# Tuning a nanobody against a PqqD family protein

The target is a PqqD family protein from Microbacterium sp. BH-3-3-3.

Target sequence: MDMNSDHVLYKMAEIGWVRTGDVVYVTLPAQLRPFAVLQLSETGSAIWELVDGRRRISGIVAETARQWGIDEKDVADAVTSFADALVTQNVLGIRPE

Starting nanobody, numbered sequentially along the chain: QVQLQESGGGLVQSGGSLRLSCAASRNDVKFNDMGWYRQAPGNQRELVASILGEFVLIYVDSVKGRFTISRDIAENTVYLQMNSLNPEDTAVYYCKGVRRIRGRDFDYWGKGTQVTVSS

Predicted complex (target, then binder):
Amino acid sequence: MDMNSDHVLYKMAEIGWVRTGDVVYVTLPAQLRPFAVLQLSETGSAIWELVDGRRRISGIVAETARQWGIDEKDVADAVTSFADALVTQNVLGIRPE
Amino acid sequence: QVQLQESGGGLVQSGGSLRLSCAASRNDVKFNDMGWYRQAPGNQRELVASILGEFVLIYVDSVKGRFTISRDIAENTVYLQMNSLNPEDTAVYYCKGVRRIRGRDFDYWGKGTQVTVSS
Repeated sequence: MDMNSDHVLYKMAEIGWVRTGDVVYVTLPAQLRPFAVLQLSETGSAIWELVDGRRRISGIVAETARQWGIDEKDVADAVTSFADALVTQNVLGIRPE
Repeated sequence: QVQLQESGGGLVQSGGSLRLSCAASRNDVKFNDMGWYRQAPGNQRELVASILGEFVLIYVDSVKGRFTISRDIAENTVYLQMNSLNPEDTAVYYCKGVRRIRGRDFDYWGKGTQVTVSS
């Protein structure tokens, strides 16, 4: 995945999801073999909530760092890995600004 | 150059539990994703559970609620906690690691560990 901090993450239109407690579950009914529900970790669920189709990756990093109380440089890899995982599964999309 | 090694398999009674571990032979070779697959005699190898990075947990329907995948990044190890086992879970379980290098996926497989569930 070639990601740029100026790129914007967005949830693919056909994706359903629900939050139960601190965990997000994502449904992929049109694309599953077999049909599966993805479970996000608590950390992944927190990042998921920041993916609004308007924030750049840098904005997600900044807000995640603020929420976790840690330096942005220590969060950037986590957000990039999150995006890589979900873009690879066609759950999230990425576009230039 | 990096090898994956499963452990924790064995014989267990129906309703019992097992915990599988899979460790990489080197801690300096990190995987983007890791997962567990299984193959029963006469069947194709099938996905059981996968964890993408530290963030996405994927389970096939037949194991959801009974199995839990987790990993320890520092120890370069992935685990599968298997509860409420039944004879249909009998299979060789394989660990898989995926490295993504410049947009390409490279798959790494363990040698497998036998899980046998008796009634």

Every structure and outcome here is a computed view of the interface, and none is a laboratory measurement.

## CDR2 and the CDR3 arginine

Step 1. The L52G+Y59F change is predicted to hurt binding. In the starting design, which is the current lead, the binder's L52 in CDR2 rests against target helix residues A85 and Q89, while its Y59 only grazes target A36 and Q39. The variant has no reliable pose. Glycine removes a hydrophobic side chain and loosens the backbone, so it is a plausible culprit, but the two swaps are not separated.

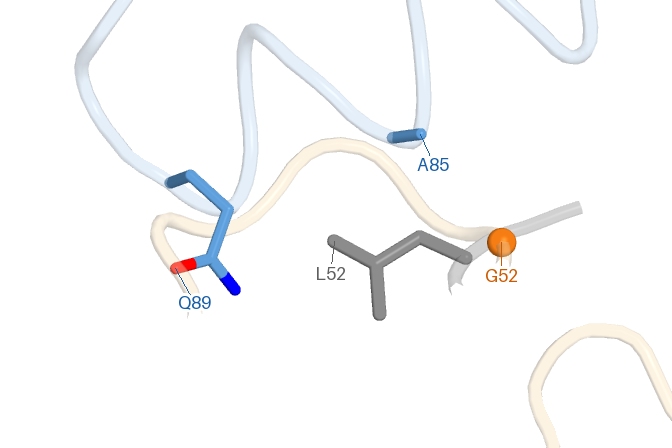
L52G near target A85 and Q89, overlaid on the earlier pose, with the old side chain gray, the new one orange and target residues blue. Dashes in these pictures mark polar contacts in a single prediction; only those that persist from model to model count as bonds in the text.

Step 2. For E54R, the predicted outcome is essentially no change in affinity. The binder's residue 54 hydrogen-bonds to target S41 through the backbone both before and after, which may be why reversing its charge matters so little. Elsewhere, binder Y59 gains a backbone bond to target V37, and binder I58 loses its packing on target L38. The swap is not kept.

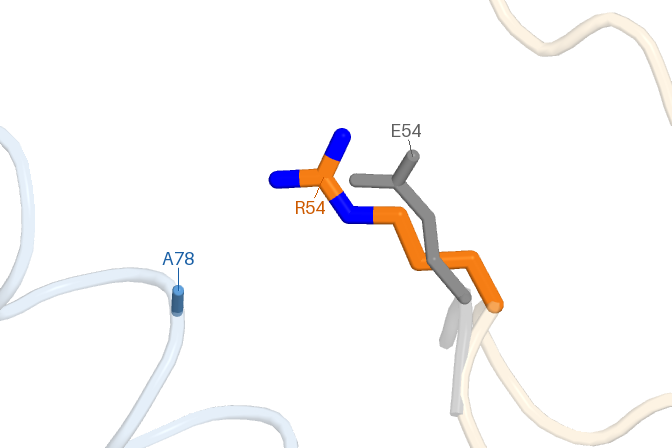
E54R, shown with target A78.

Step 3. What L52I+L57N does to predicted binding is weaken it. The binder's L57 pairs its backbone with target Q39, as neighboring strands do in a sheet, and also lies against that residue. The variant cannot be placed with confidence. Asparagine is less suited to a strand than leucine, and isoleucine changes the shape offered to target A85 and Q89, so either could contribute.

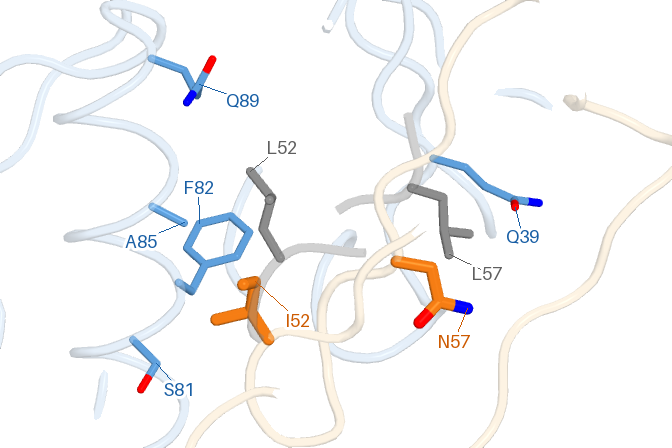
L57N and L52I, with target Q39, S81, F82, A85 and Q89.

Step 4. With Y59R+R100Y, the binder's modelled hold on the target is looser. In the current lead, R100 in CDR3 forms a salt bridge with target D84, which tyrosine cannot reproduce. Meanwhile, binder position 59 trades a ring for a flexible, charged chain. No dependable pose emerges, and the loss cannot be assigned to one swap.

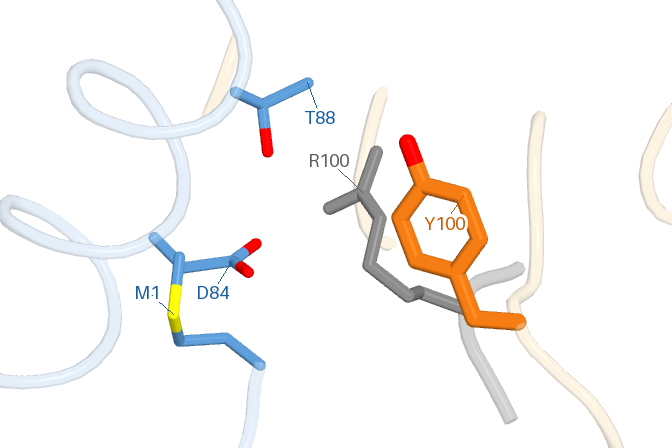
R100Y overlaid on the earlier pose, with target M1, D84 and T88.

Step 5. F55Y+R100L is probably a neutral change for predicted binding. Like the phenylalanine before it, binder Y55 pairs its backbone with target S41 and sits against target T43, A78 and F82, although it gives up G44 and S81. Binder L100 makes no lasting contact, while binder Y59 and D61 gain backbone bonds to target V37 and F35. The salt bridge therefore looks dispensable, at least when the strand pairing lengthens. The starting design remains the current lead.

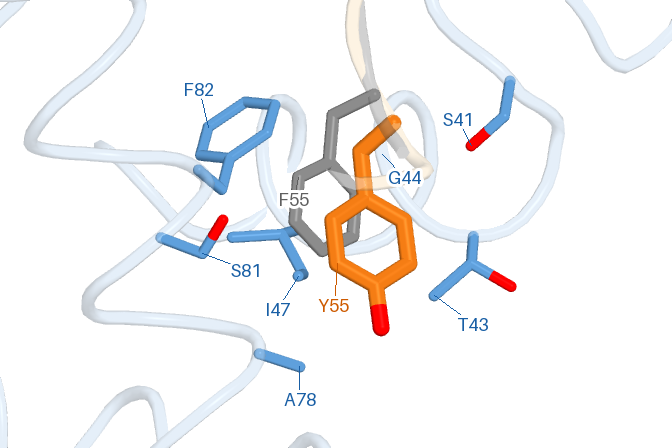
F55Y among target S41, T43, G44, A78, S81 and F82.

## Binder positions 57 and 58, along the target strand

Step 6. The I58V variant seems, in the prediction, to bind less strongly than the current lead. The binder's I58 leans on L38 in the target strand. Valine is only one carbon smaller, yet the complex no longer settles into a credible pose. A reasonable inference is that this position needs more reach than valine offers.

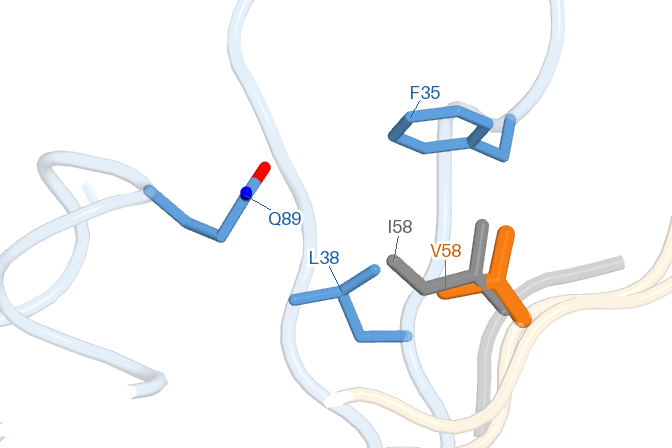
I58V, with target F35, L38 and Q89.

Step 7. The I58P change is expected to hurt binding. The model again finds no convincing arrangement to replace the one with binder I58 against target L38. Proline is short, lacks a backbone NH and restricts the chain's shape, so it probably disturbs the strand right beside the pairing of binder L57 with target Q39.

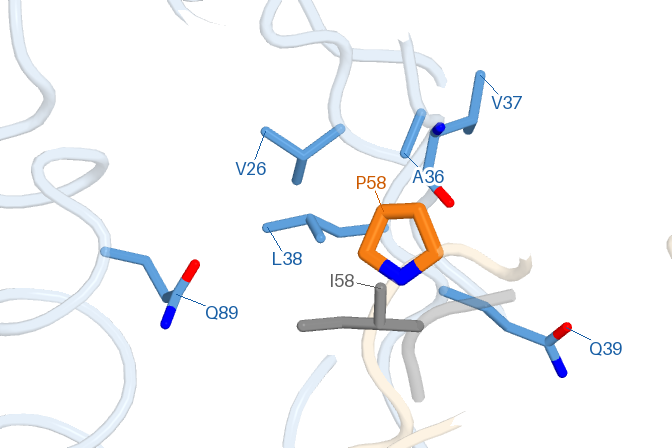
I58P overlaid on the earlier pose, with target A36, V37, L38, Q39 and Q89.

Step 8. For L57F, the predicted outcome is a gain of affinity. Binder F57 keeps the backbone bond and packing with target Q39 and spreads onto target L40 and S41. Farther along, binder Y59 pairs with target V37, and binder D61 both pairs with and rests on target F35, while binder F55 loses touch with target S81. The longer pairing also appeared in the neutral step 5, so the broader cover from the ring is the likelier source of the gain. L57F joins the current lead.

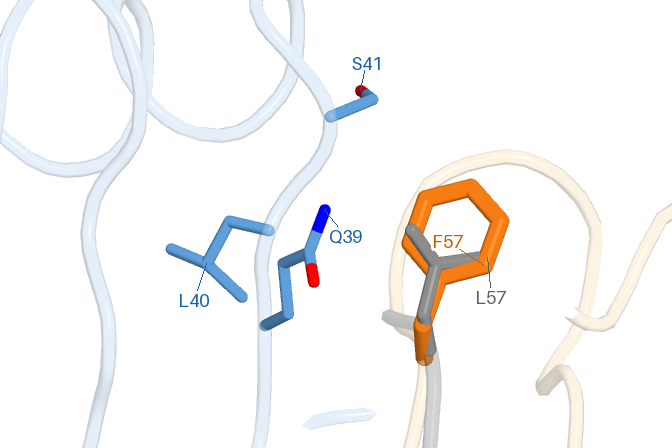
L57F beside target Q39, L40 and S41.

## Binder position 55 and the rest of the CDR2 strand

Step 9. What F55N+R100V does to computed binding is weaken it greatly. In the current lead, binder F55 lies against target T43, A78 and F82, whereas binder R100 now only brushes target D84. The variant yields no trustworthy pose. Since losing the arginine was tolerated in step 5, suspicion falls on removing the ring with nothing to make up for its packing, although this pair does not prove it.

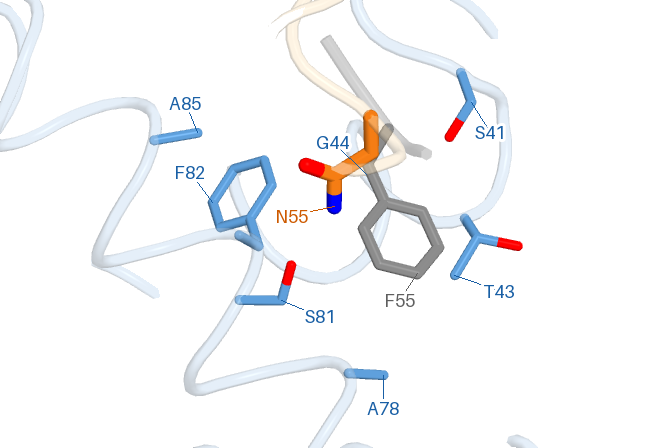
F55N overlaid on the earlier pose, with target S41, T43, A78 and F82.

Step 10. With I58L+Y59F, the predicted hold on the target is tighter. Binder I58 has only glancing contacts in the current lead, and leucine, which branches farther from the backbone, settles against target R33. Binder F59 keeps the backbone bond to target V37 but loses the tyrosine's packing on Q39. Binder V56 also gains contact with target F82, while binder L52 leaves target A85. Both swaps are carried forward, and they share the credit.

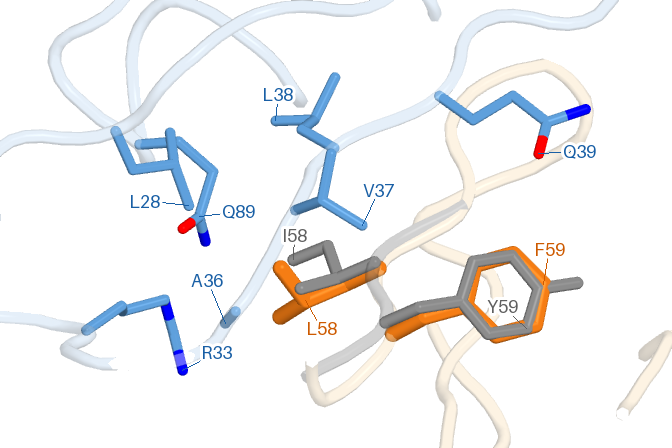
I58L and Y59F, with target L28, R33, V37, L38 and Q39.

Step 11. F55P probably makes a far worse binder, according to the model. Binder F55 provides both backbone pairing with target S41 and a ring against target T43, A78 and F82. Proline removes the ring and cannot donate a backbone hydrogen bond. No reliable pose remains, which is consistent with damage to both roles.

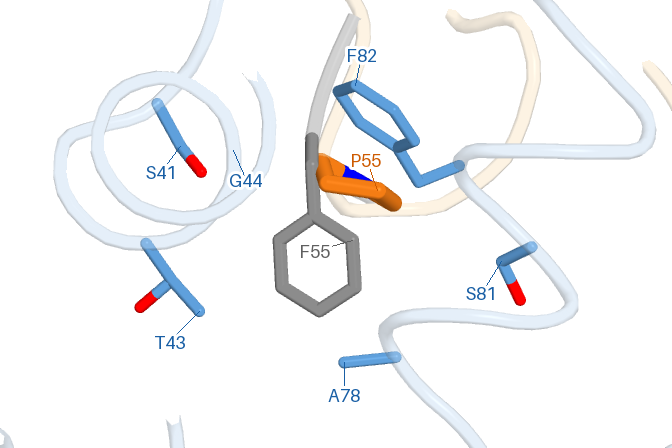
F55P, with target S41, T43, A78 and F82.

Step 12. The F55G+F57M variant appears in the model to bind far less strongly than the current lead. The backbone bonds to target S41 and Q39 survive. However, binder G55 has no side chain to put against target T43, A78 and F82, and binder M57 touches Q39 without reaching L40 or S41. Backbone pairing seems to align the partners but to be insufficient without side-chain support.

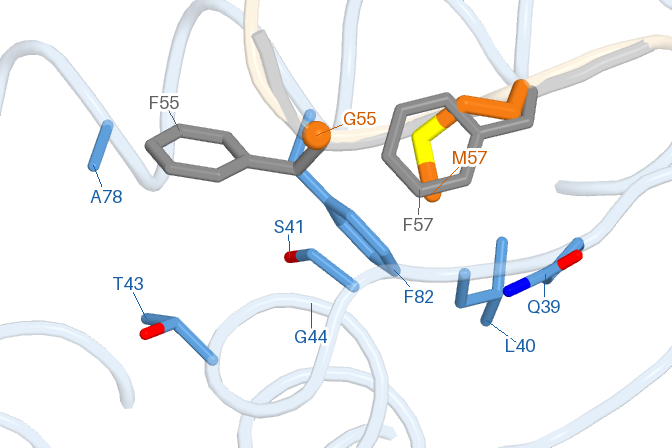
F57M and F55G, with target Q39, L40, S41, T43, A78 and F82.

Step 13. The L58I+F59V change is predicted to hurt binding badly. Binder residue 58 shifts its packing from target R33 to L38, and binder V59 retains the backbone bond to target V37. These modest differences do not explain so large a drop. Isoleucine was present in earlier leads, which casts suspicion on losing the ring at 59, but that swap is not tested alone.

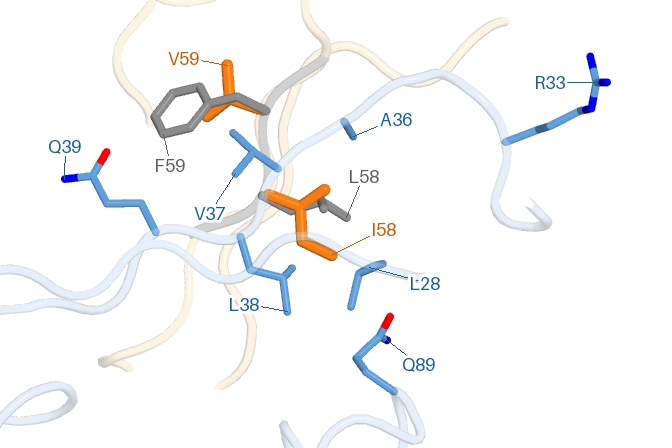
L58I and F59V, with target R33, V37, L38 and Q39.

Step 14. For G53Q+F55D, the predicted outcome is a gain of affinity. Binder G53 hardly meets target S81, whereas glutamine hydrogen-bonds to it and lies along S81, F82 and A85 on the target helix. Binder D55 keeps the backbone pairing with target S41, adds a further hydrogen bond to it and packs on S41 and F82, giving up T43 and A78. Binder L58 loses its contact with target R33, and binder R100 its salt bridge with target D84.

So position 55 can do without a ring. Plausibly, glutamine takes over the job of covering the helix while aspartate secures S41, which could explain the contrast with the similarly sized asparagine in step 9. Neither swap is isolated, and both enter the current lead.

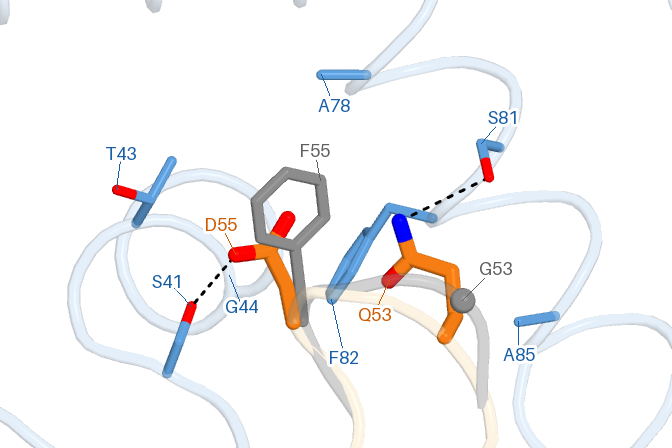
F55D and G53Q, with target S41, S81, F82 and A85.

## CDR1 and the CDR2 side chains

Step 15. What D33E does to predicted binding is strengthen it. This binder residue sits in CDR1 and has no stable contact with the target as either aspartate or glutamate. The charge is unchanged, and the contacts offer no explanation for the gain. The swap is carried forward.

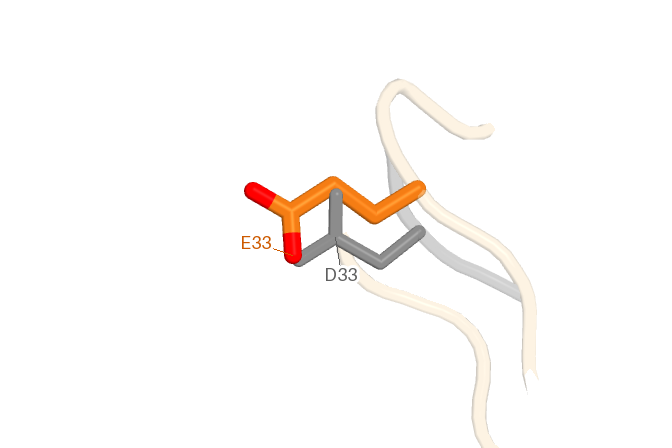
D33E, with no target residue near enough to be drawn.

Step 16. With L58K, the modelled hold is neither clearly tighter nor looser. In the current lead, binder L58 rests on target R33 and L38. Lysine keeps L38, trades R33 for target L28 and A36, and hydrogen-bonds to target Q89. Binder Q53 regains its bond to target S81, which had lapsed, and binder V60 meets target P34. Lysine's long carbon stem probably stands in for leucine, but with no net benefit the current lead keeps L58.

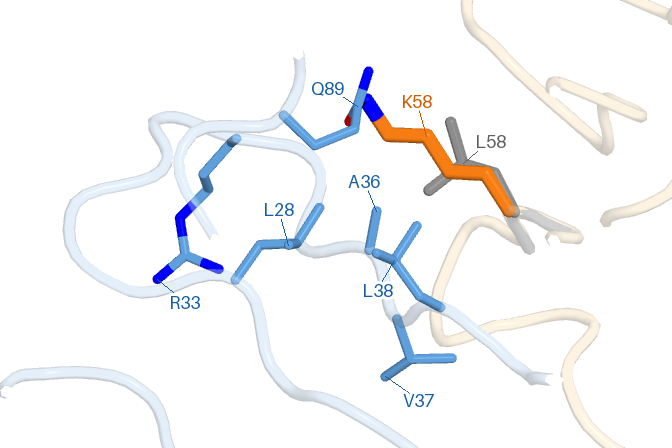
L58K, with target L28, R33, A36, L38 and Q89.

Step 17. L52Y+F59K probably gives a much worse binder, going by the prediction. Binder L52 sits against target Q89, and binder F59 pairs with target V37 and is again in contact with Q39. The variant cannot be positioned reliably. Tyrosine may crowd the helix, and lysine may cover the strand less well than a ring, but their effects cannot be told apart.

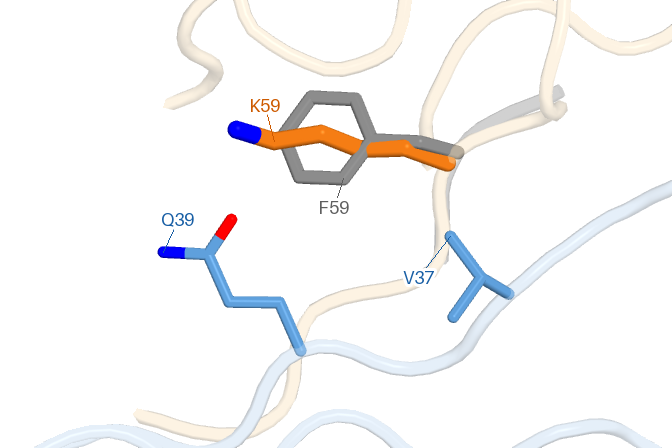
F59K overlaid on the earlier pose, with target V37 and Q39.

Step 18. The L58W variant seems, by computation, to bind less strongly than the current lead. Tryptophan keeps leucine's contacts with target R33 and L38, extends to L28, A36, V37 and Q89, and hydrogen-bonds to Q89. Binder Q53 also bonds to target S81 again. Touching more of the target does not guarantee a better fit: the rigid ring may be too bulky for a space that accepts leucine or flexible lysine. The swap is dropped.

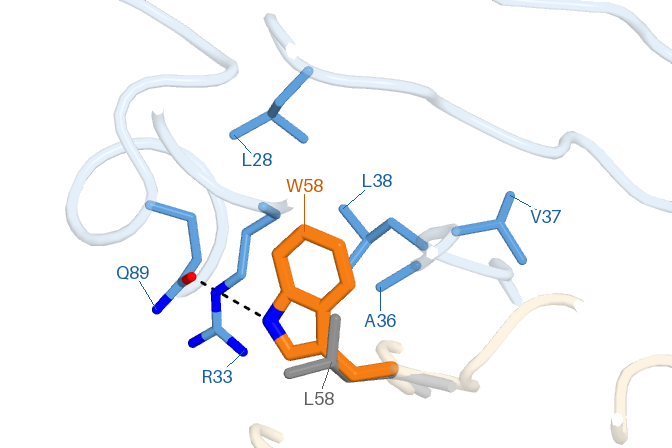
L58W, with target L28, R33, A36, V37, L38 and Q89.

## What the target wants from a binder

The best design is the lead from step 15, carrying D33E+G53Q+F55D+L57F+I58L+Y59F. It is predicted to bind far better than the start, and its interface is modelled with confidence.

Final sequence: QVQLQESGGGLVQSGGSLRLSCAASRNDVKFNEMGWYRQAPGNQRELVASILQEDVFLFVDSVKGRFTISRDIAENTVYLQMNSLNPEDTAVYYCKGVRRIRGRDFDYWGKGTQVTVSS

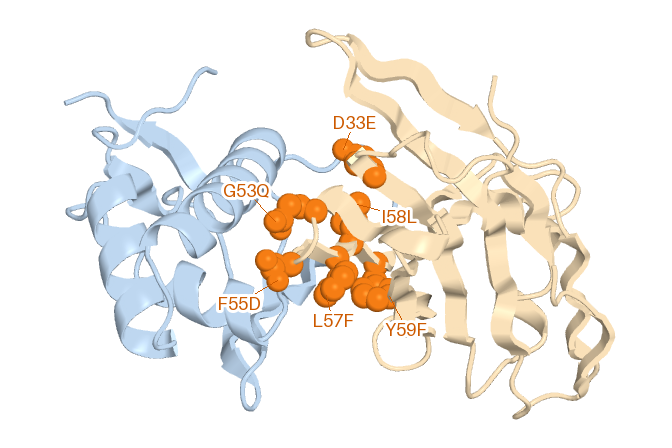
The whole final complex, with the target pale blue, the binder pale orange and side chains that differ from the start as orange spheres.

The predictions favor a binder that lays CDR2 and the adjoining framework along the target's strand. The backbones of binder residues 55, 57, 59 and 61 pair with target S41, Q39, V37 and F35, respectively. Side chains complete the fit: phenylalanine at binder 57 covers target Q39 and S41, an aromatic ring at 59 lies by Q39, and binder K64 rests on target Y25 and V37. Binder position 58, against target R33 and L38, favors leucine and tolerates lysine, while valine, proline and tryptophan fare worse.

The predictions also favor covering the target helix around F82. A ring at binder 55 does this, and the combination of Q53 and D55 does better. Binder V56 supplies hydrophobic contact with target L40, F82 and L86, and binder L52 meets target Q89. Glutamate at binder 33 is preferred for unexplained reasons, while charge at 54 and the salt bridge from 100 appear to matter little.

What they disfavor is proline in the pairing strand and shrinking residue 55 without replacing its contacts. Every variant that replaces L52 or removes the ring at 59 also does worse, although those swaps always come with a second one, so the evidence against them is less direct.